# Mutating a nanobody against a thioesterase domain

The nanobody covers a stretch of β-strands and their adjoining loops on a thioesterase domain-containing protein from Hydrocarboniphaga effusa. This surface mixes nonpolar side chains with polar and charged ones.

Target sequence: MQPHPIGTTLSVEALDAIIATSPFNVWLGQQVQSIGDDGIVVRVRWREEFVGAAATGHAHGGIFAALVNSCGCYAVAAKLGRTVPTVDLRCDFHRPGKPGDLLVAAHVVKLGRTLANVDVMIRDERGQHLASGRAVYLTQP

Starting nanobody: QVQLVESGGGLVQVGGSLRLSCVVSGSYSSVSWIGWYRQAPGKRREMVADILSASWIKYAGSVKGRFTISRDNAKKTSYLQMNNVKPEDTGVYYCRLDFFDEYWGQGTQVTVSS

Every structure, and every verdict on binding, comes from computation rather than measurement. Numbering is sequential along each chain, not by an antibody convention. Each design makes one mutation in the incumbent, the best nanobody so far.

## F100E

Problem: The binder's F100, in CDR3, rests against target D119, M121, S132 and R134. Judge F100E: does predicted binding drop?

Solution: Yes, it drops, and the nanobody can no longer be placed reliably. Glutamate probably suffers from losing the ring's nonpolar surface and bringing negative charge near target D119.

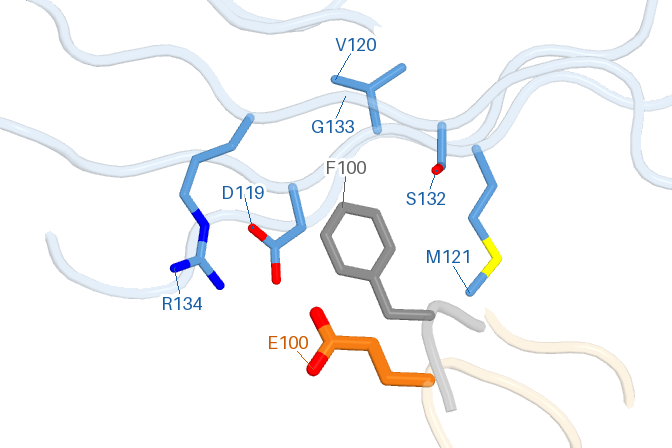
F100E by target D119, V120, M121, S132, G133 and R134, with the old side chain gray, the new one orange and target residues blue. Only one of the repeated predictions is pictured each time, with dashes for its possible hydrogen bonds; a bond that most other predictions lack is treated as absent in the text.

## S53I

Problem: The binder's S53, in CDR2, only grazes target S34. Is S53I predicted to bind worse than the incumbent?

Solution: No, far better, and it becomes the incumbent. I53 lies against target Q33, S34 and V41, probably covering surface that serine leaves open. Binder K58 gains a hydrogen bond to the target's E125 backbone, while those to target H107 and H129 disappear.

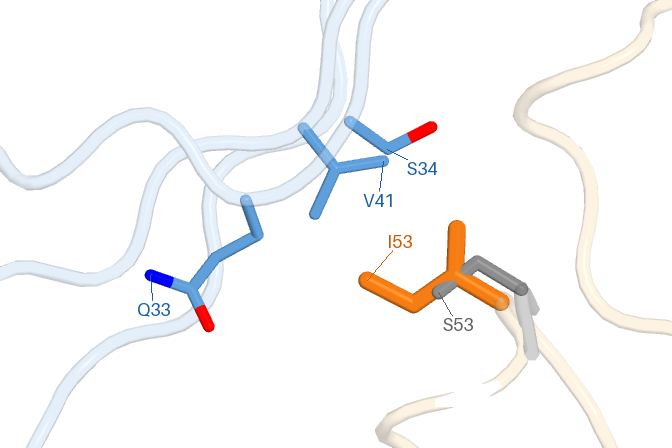
S53I with target Q33, S34 and V41.

## F100L

Problem: The binder's F100 now touches target D119, V120, M121, S132, G133 and R134. Is F100L tolerated without loss of predicted affinity?

Solution: Yes, with little change, so the incumbent stays. L100 touches only target D119, but binder D50, L52 and D98 gain contacts with target R123, L103 and H129, respectively. These gains, and leucine's greasy bulk, may make up for the ring.

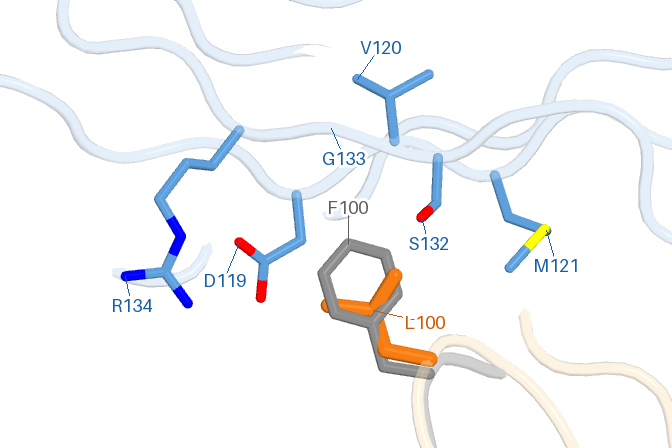
F100L with target D119, V120, M121, S132, G133 and R134.

## E102D

Problem: The binder's E102, in CDR3, has no lasting contact with the target. Statement: E102D would impair modelled recognition. True?

Solution: True, so E102 stays. D102 makes no steady contact either, and binder D50 and D98 even gain polar links to target R123 and H129. The contacts do not explain the decline.

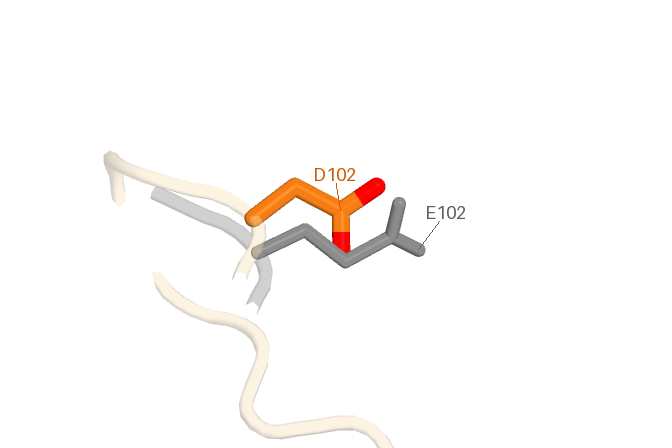
E102D, with no target residue near enough to draw.

## I53V

Problem: The binder's I53 leans on target Q33, S34 and V41. Judge I53V: does computed binding drop?

Solution: No, it climbs, making this the incumbent. V53 touches only target V41, but binder L52 reaches target L103, and binder S55 hydrogen-bonds to target Q33 and R43. A smaller nonpolar side chain may let CDR2 settle more snugly.

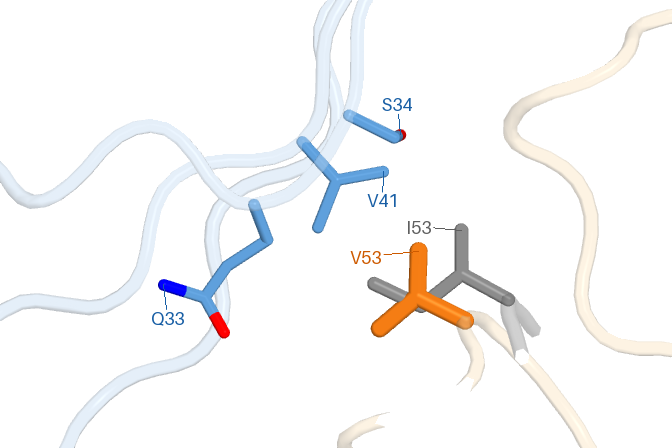
I53V beside target Q33, S34 and V41.

## V53T

Problem: The binder's V53 sits against target V41. Is V53T expected to bind worse than the incumbent?

Solution: Yes, worse, and valine is kept. T53 still touches V41, but binder L52 loses target L103 and binder S55 loses target R43. Threonine is shaped much like valine, so its hydroxyl is the likely liability beside this nonpolar partner.

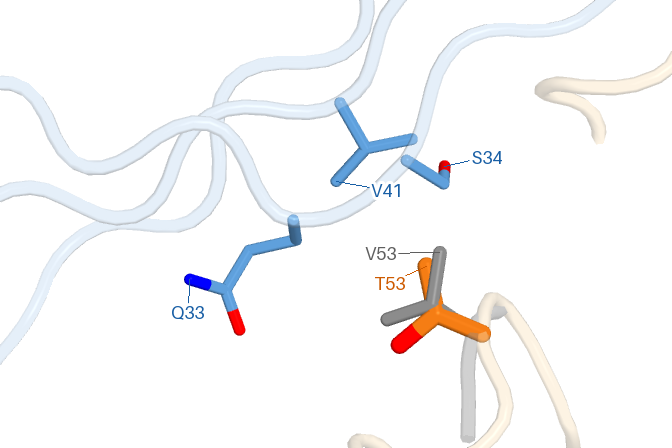
V53T beside target Q33, S34 and V41.

## L52I

Problem: The binder's L52, in CDR2, contacts target V41 and L103. Is L52I tolerated without loss of predicted affinity?

Solution: No, predicted affinity falls, and leucine stays. I52 keeps V41 but misses L103, and binder W33, S55 and W56 each lose a contact. Isoleucine branches nearer the backbone, which may keep it from spanning both target residues.

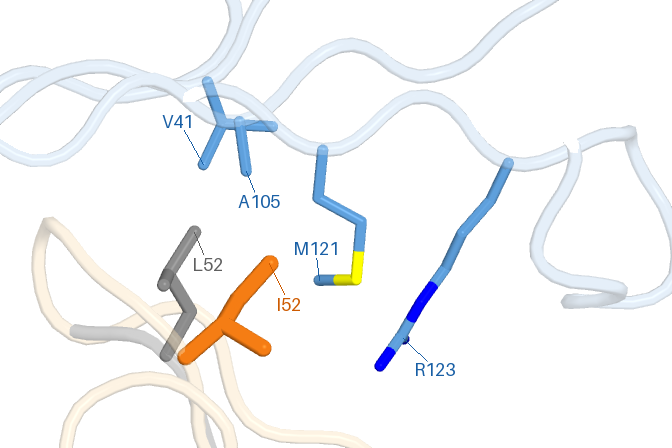
L52I with target V41, A105, M121 and R123, the old binder superimposed on the new pose.

## F100V

Problem: In the incumbent, F100 covers target D119, V120, M121 and S132. Statement: F100V would impair computed recognition. True?

Solution: True, and F100 remains. V100 reaches only target D119, binder L52 loses target L103, and binder R96 comes near the similarly charged target R123. Leucine also touches only D119 yet is tolerated in an earlier incumbent, so valine may simply be too small.

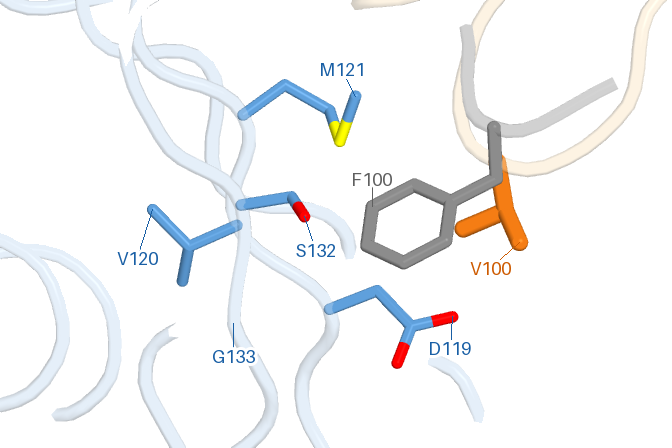
F100V with target D119, V120, M121, S132 and G133.

## K58Y

Problem: The binder's K58, in CDR2, hydrogen-bonds to the backbone of target E125. Judge K58Y: does predicted binding drop?

Solution: Yes, sharply, so lysine is retained. No dependable binding arrangement emerges. A flexible, positive side chain probably suits this acidic loop residue better than a rigid, neutral ring does.

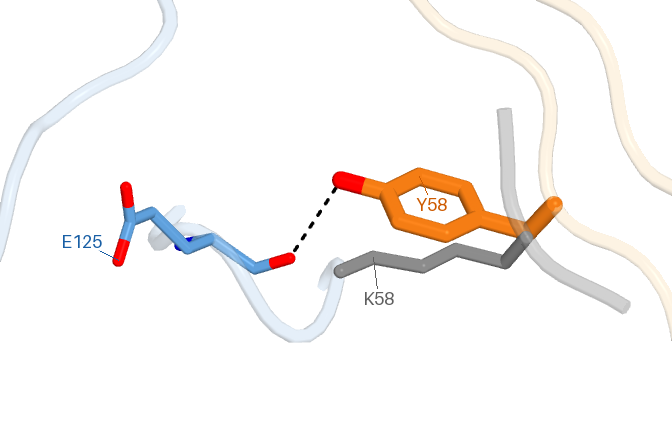
K58Y next to target E125.

## F100S

Problem: The binder's F100 still lies over target D119, V120, M121 and S132. Is F100S predicted to bind worse than the incumbent?

Solution: Yes, far worse, and the mutation is dropped. The nanobody's position becomes uncertain. Serine is both small and polar, and the substitutions here together suggest a need for nonpolar bulk.

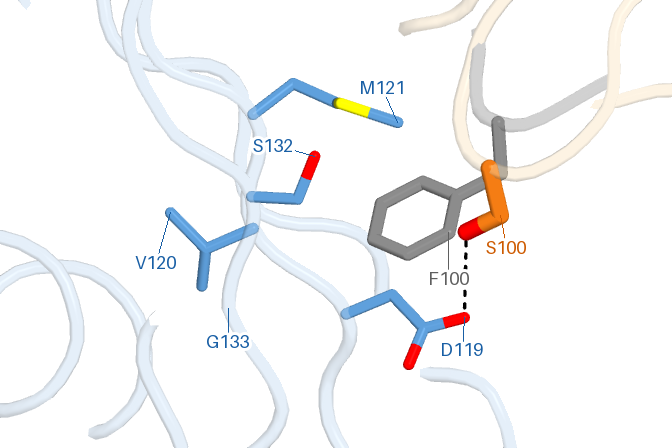
F100S with target D119, V120, M121, S132 and G133.

## V31M

Problem: The binder's V31, in CDR1, nestles among target G39, I40, V41, A105 and H107. Is V31M tolerated without loss of modelled affinity?

Solution: No, modelled affinity is lost, so valine stays. The nanobody adopts a different pose, in which M31 has no stable target contact. Methionine is probably too long for the space that valine fills.

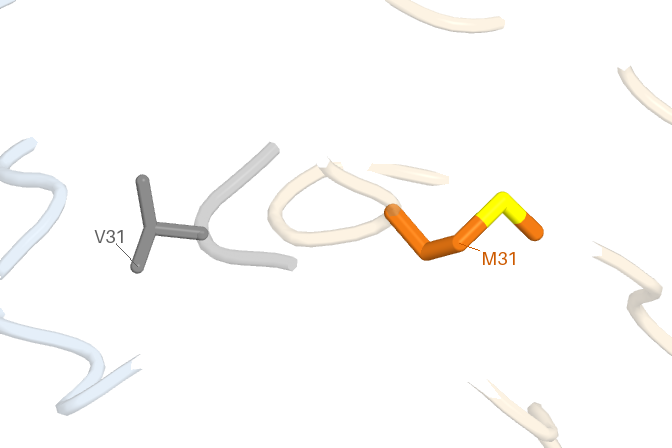
V31M with the old binder laid onto the new pose and no target residue close enough to draw.

## W33L

Problem: The binder's W33, in CDR1, presses on target A105, M121 and R123. Statement: W33L would impair predicted recognition. True?

Solution: Not true; predicted recognition improves greatly, and this becomes the incumbent. L33 touches only target R123. Binder D98 gains hydrogen bonds to target R123 and H129, and binder W56 meets target R126, though binder S55 and K58 each lose a hydrogen bond. Removing the bulky indole may let the surrounding loops seat better.

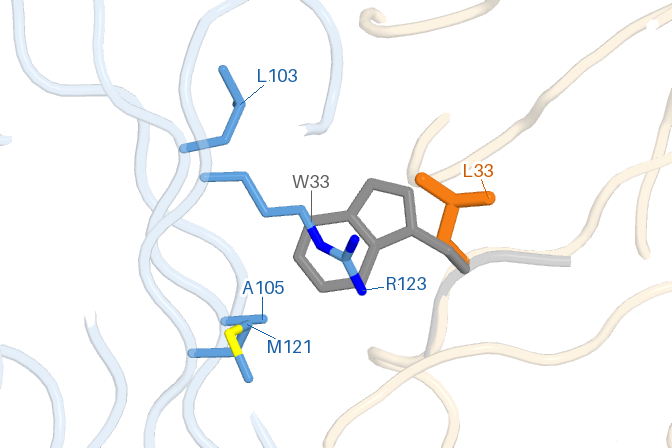
W33L with target L103, A105, M121 and R123.

## F99T

Problem: The binder's F99, in CDR3, lies on target A105, H107, D119 and M121, and its backbone hydrogen-bonds to target H129. Judge F99T: does computed binding drop?

Solution: Yes, it drops, and F99 is kept. T99 merely brushes target M121, R123 and H129. Small, polar threonine probably leaves the ring's patch uncovered, despite new contacts from binder V53 and D98.

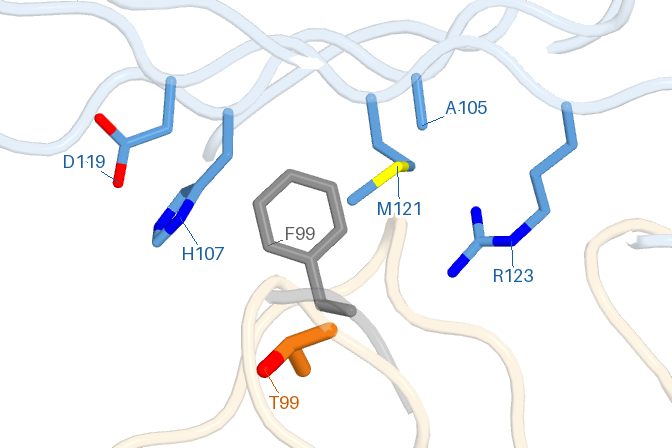
F99T with target A105, H107, D119, M121 and R123.

## L33M

Problem: The binder's L33 rests on target R123. Is L33M expected to bind worse than the incumbent?

Solution: No, they are comparable, and L33 stays. M33 keeps the contact with R123. Either medium-sized nonpolar side chain can apparently lie against the arginine without the crowding that tryptophan may cause.

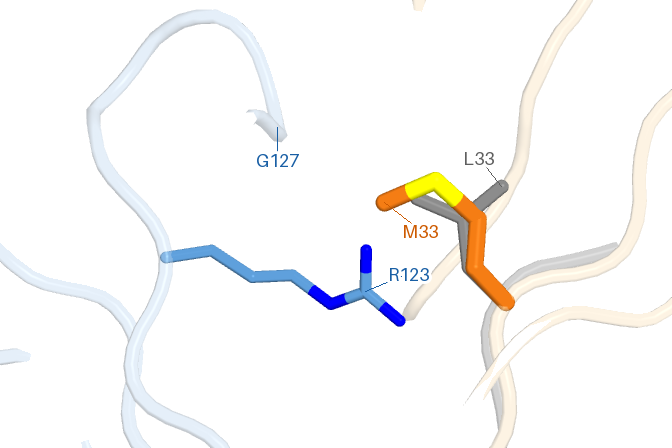
L33M near target R123 and G127.

## F99W

Problem: The binder's F99 spans target A105, H107, D119 and M121, with a backbone hydrogen bond to target H129. Is F99W tolerated without loss of predicted affinity?

Solution: Yes, predicted affinity is about unchanged, and the incumbent stands. W99 preserves all these contacts, although binder S29 loses its hydrogen bond to target D38. The patch seems to accept either aromatic side chain without rewarding extra size.

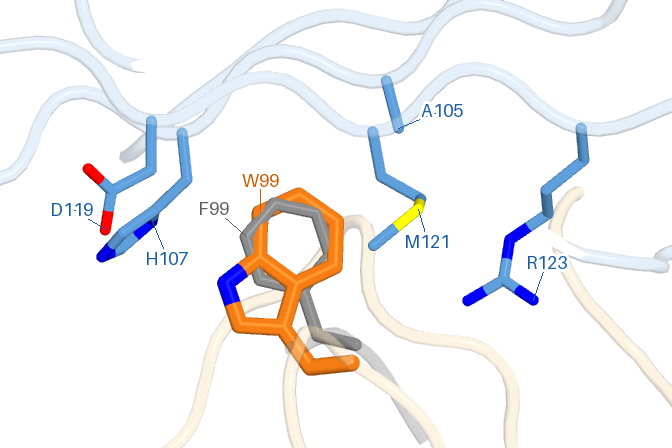
F99W with target A105, H107, D119, M121 and R123.

## Y28E

Problem: The binder's Y28, in CDR1, makes only glancing contact with target D38. Statement: Y28E would impair modelled recognition. True?

Solution: True, severely, so tyrosine stays. The pose changes, leaving E28 just skimming target V109, D119 and R134. Repulsion from target D38 is a plausible cause, as is the loss of a ring that may support CDR1.

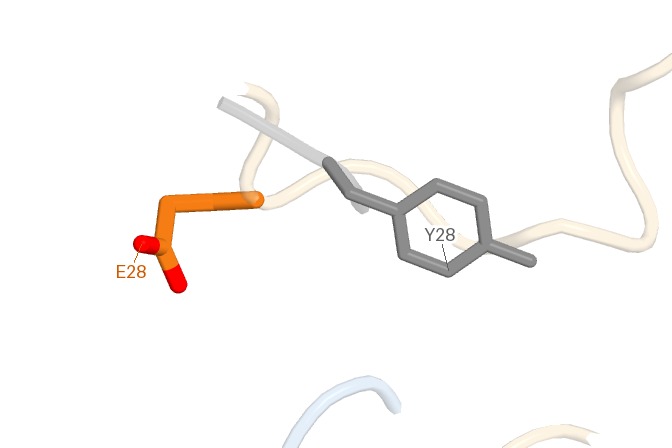
Y28E with the old binder overlaid on the new pose and no target residue within drawing range.

## The resulting nanobody

The best design carries W33L and S53V, the latter reached through isoleucine. It is predicted to bind far better than the starting nanobody, with a confidently modelled interface.

Final sequence: QVQLVESGGGLVQVGGSLRLSCVVSGSYSSVSLIGWYRQAPGKRREMVADILVASWIKYAGSVKGRFTISRDNAKKTSYLQMNNVKPEDTGVYYCRLDFFDEYWGQGTQVTVSS

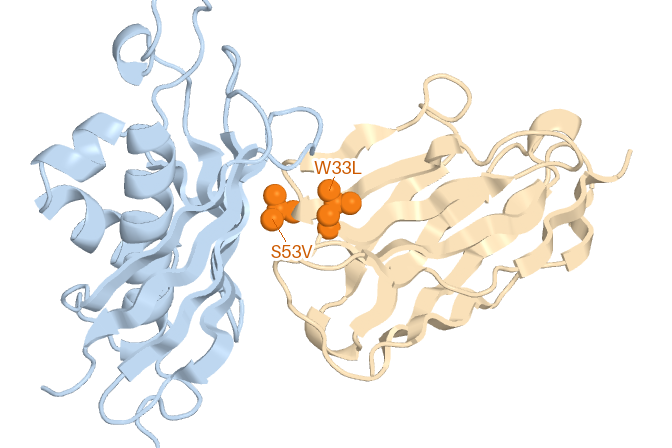
The whole final complex, with the target pale blue, the binder pale orange and side chains that differ from the start as orange spheres.

## What this target wants

The predictions favor nonpolar side chains of the right size over the strands. In CDR1, compact V31 fits among target G39, I40, V41, A105 and H107, and position 33 prefers leucine or methionine against target R123. In CDR2, L52 spans target V41 and L103, and valine does best at 53. In CDR3, position 99 favors an aromatic side chain over target A105, H107, D119 and M121, while position 100 takes phenylalanine or, in the background tested, leucine.

Polar contacts surround this core. Binder K58 forms a salt bridge with target E125 and is worth keeping. Binder S29 and S30 hydrogen-bond to target D38, binder W56 lies along target E125 to G127, and binder D98 pairs with target R123, though these binder positions go untested.

The predictions disfavor small or polar replacements at 99 and 100, a hydroxyl at 53, methionine at 31, tryptophan at 33, isoleucine at 52 and tyrosine at 58. They also favor keeping Y28 and E102, although neither makes much contact with the target.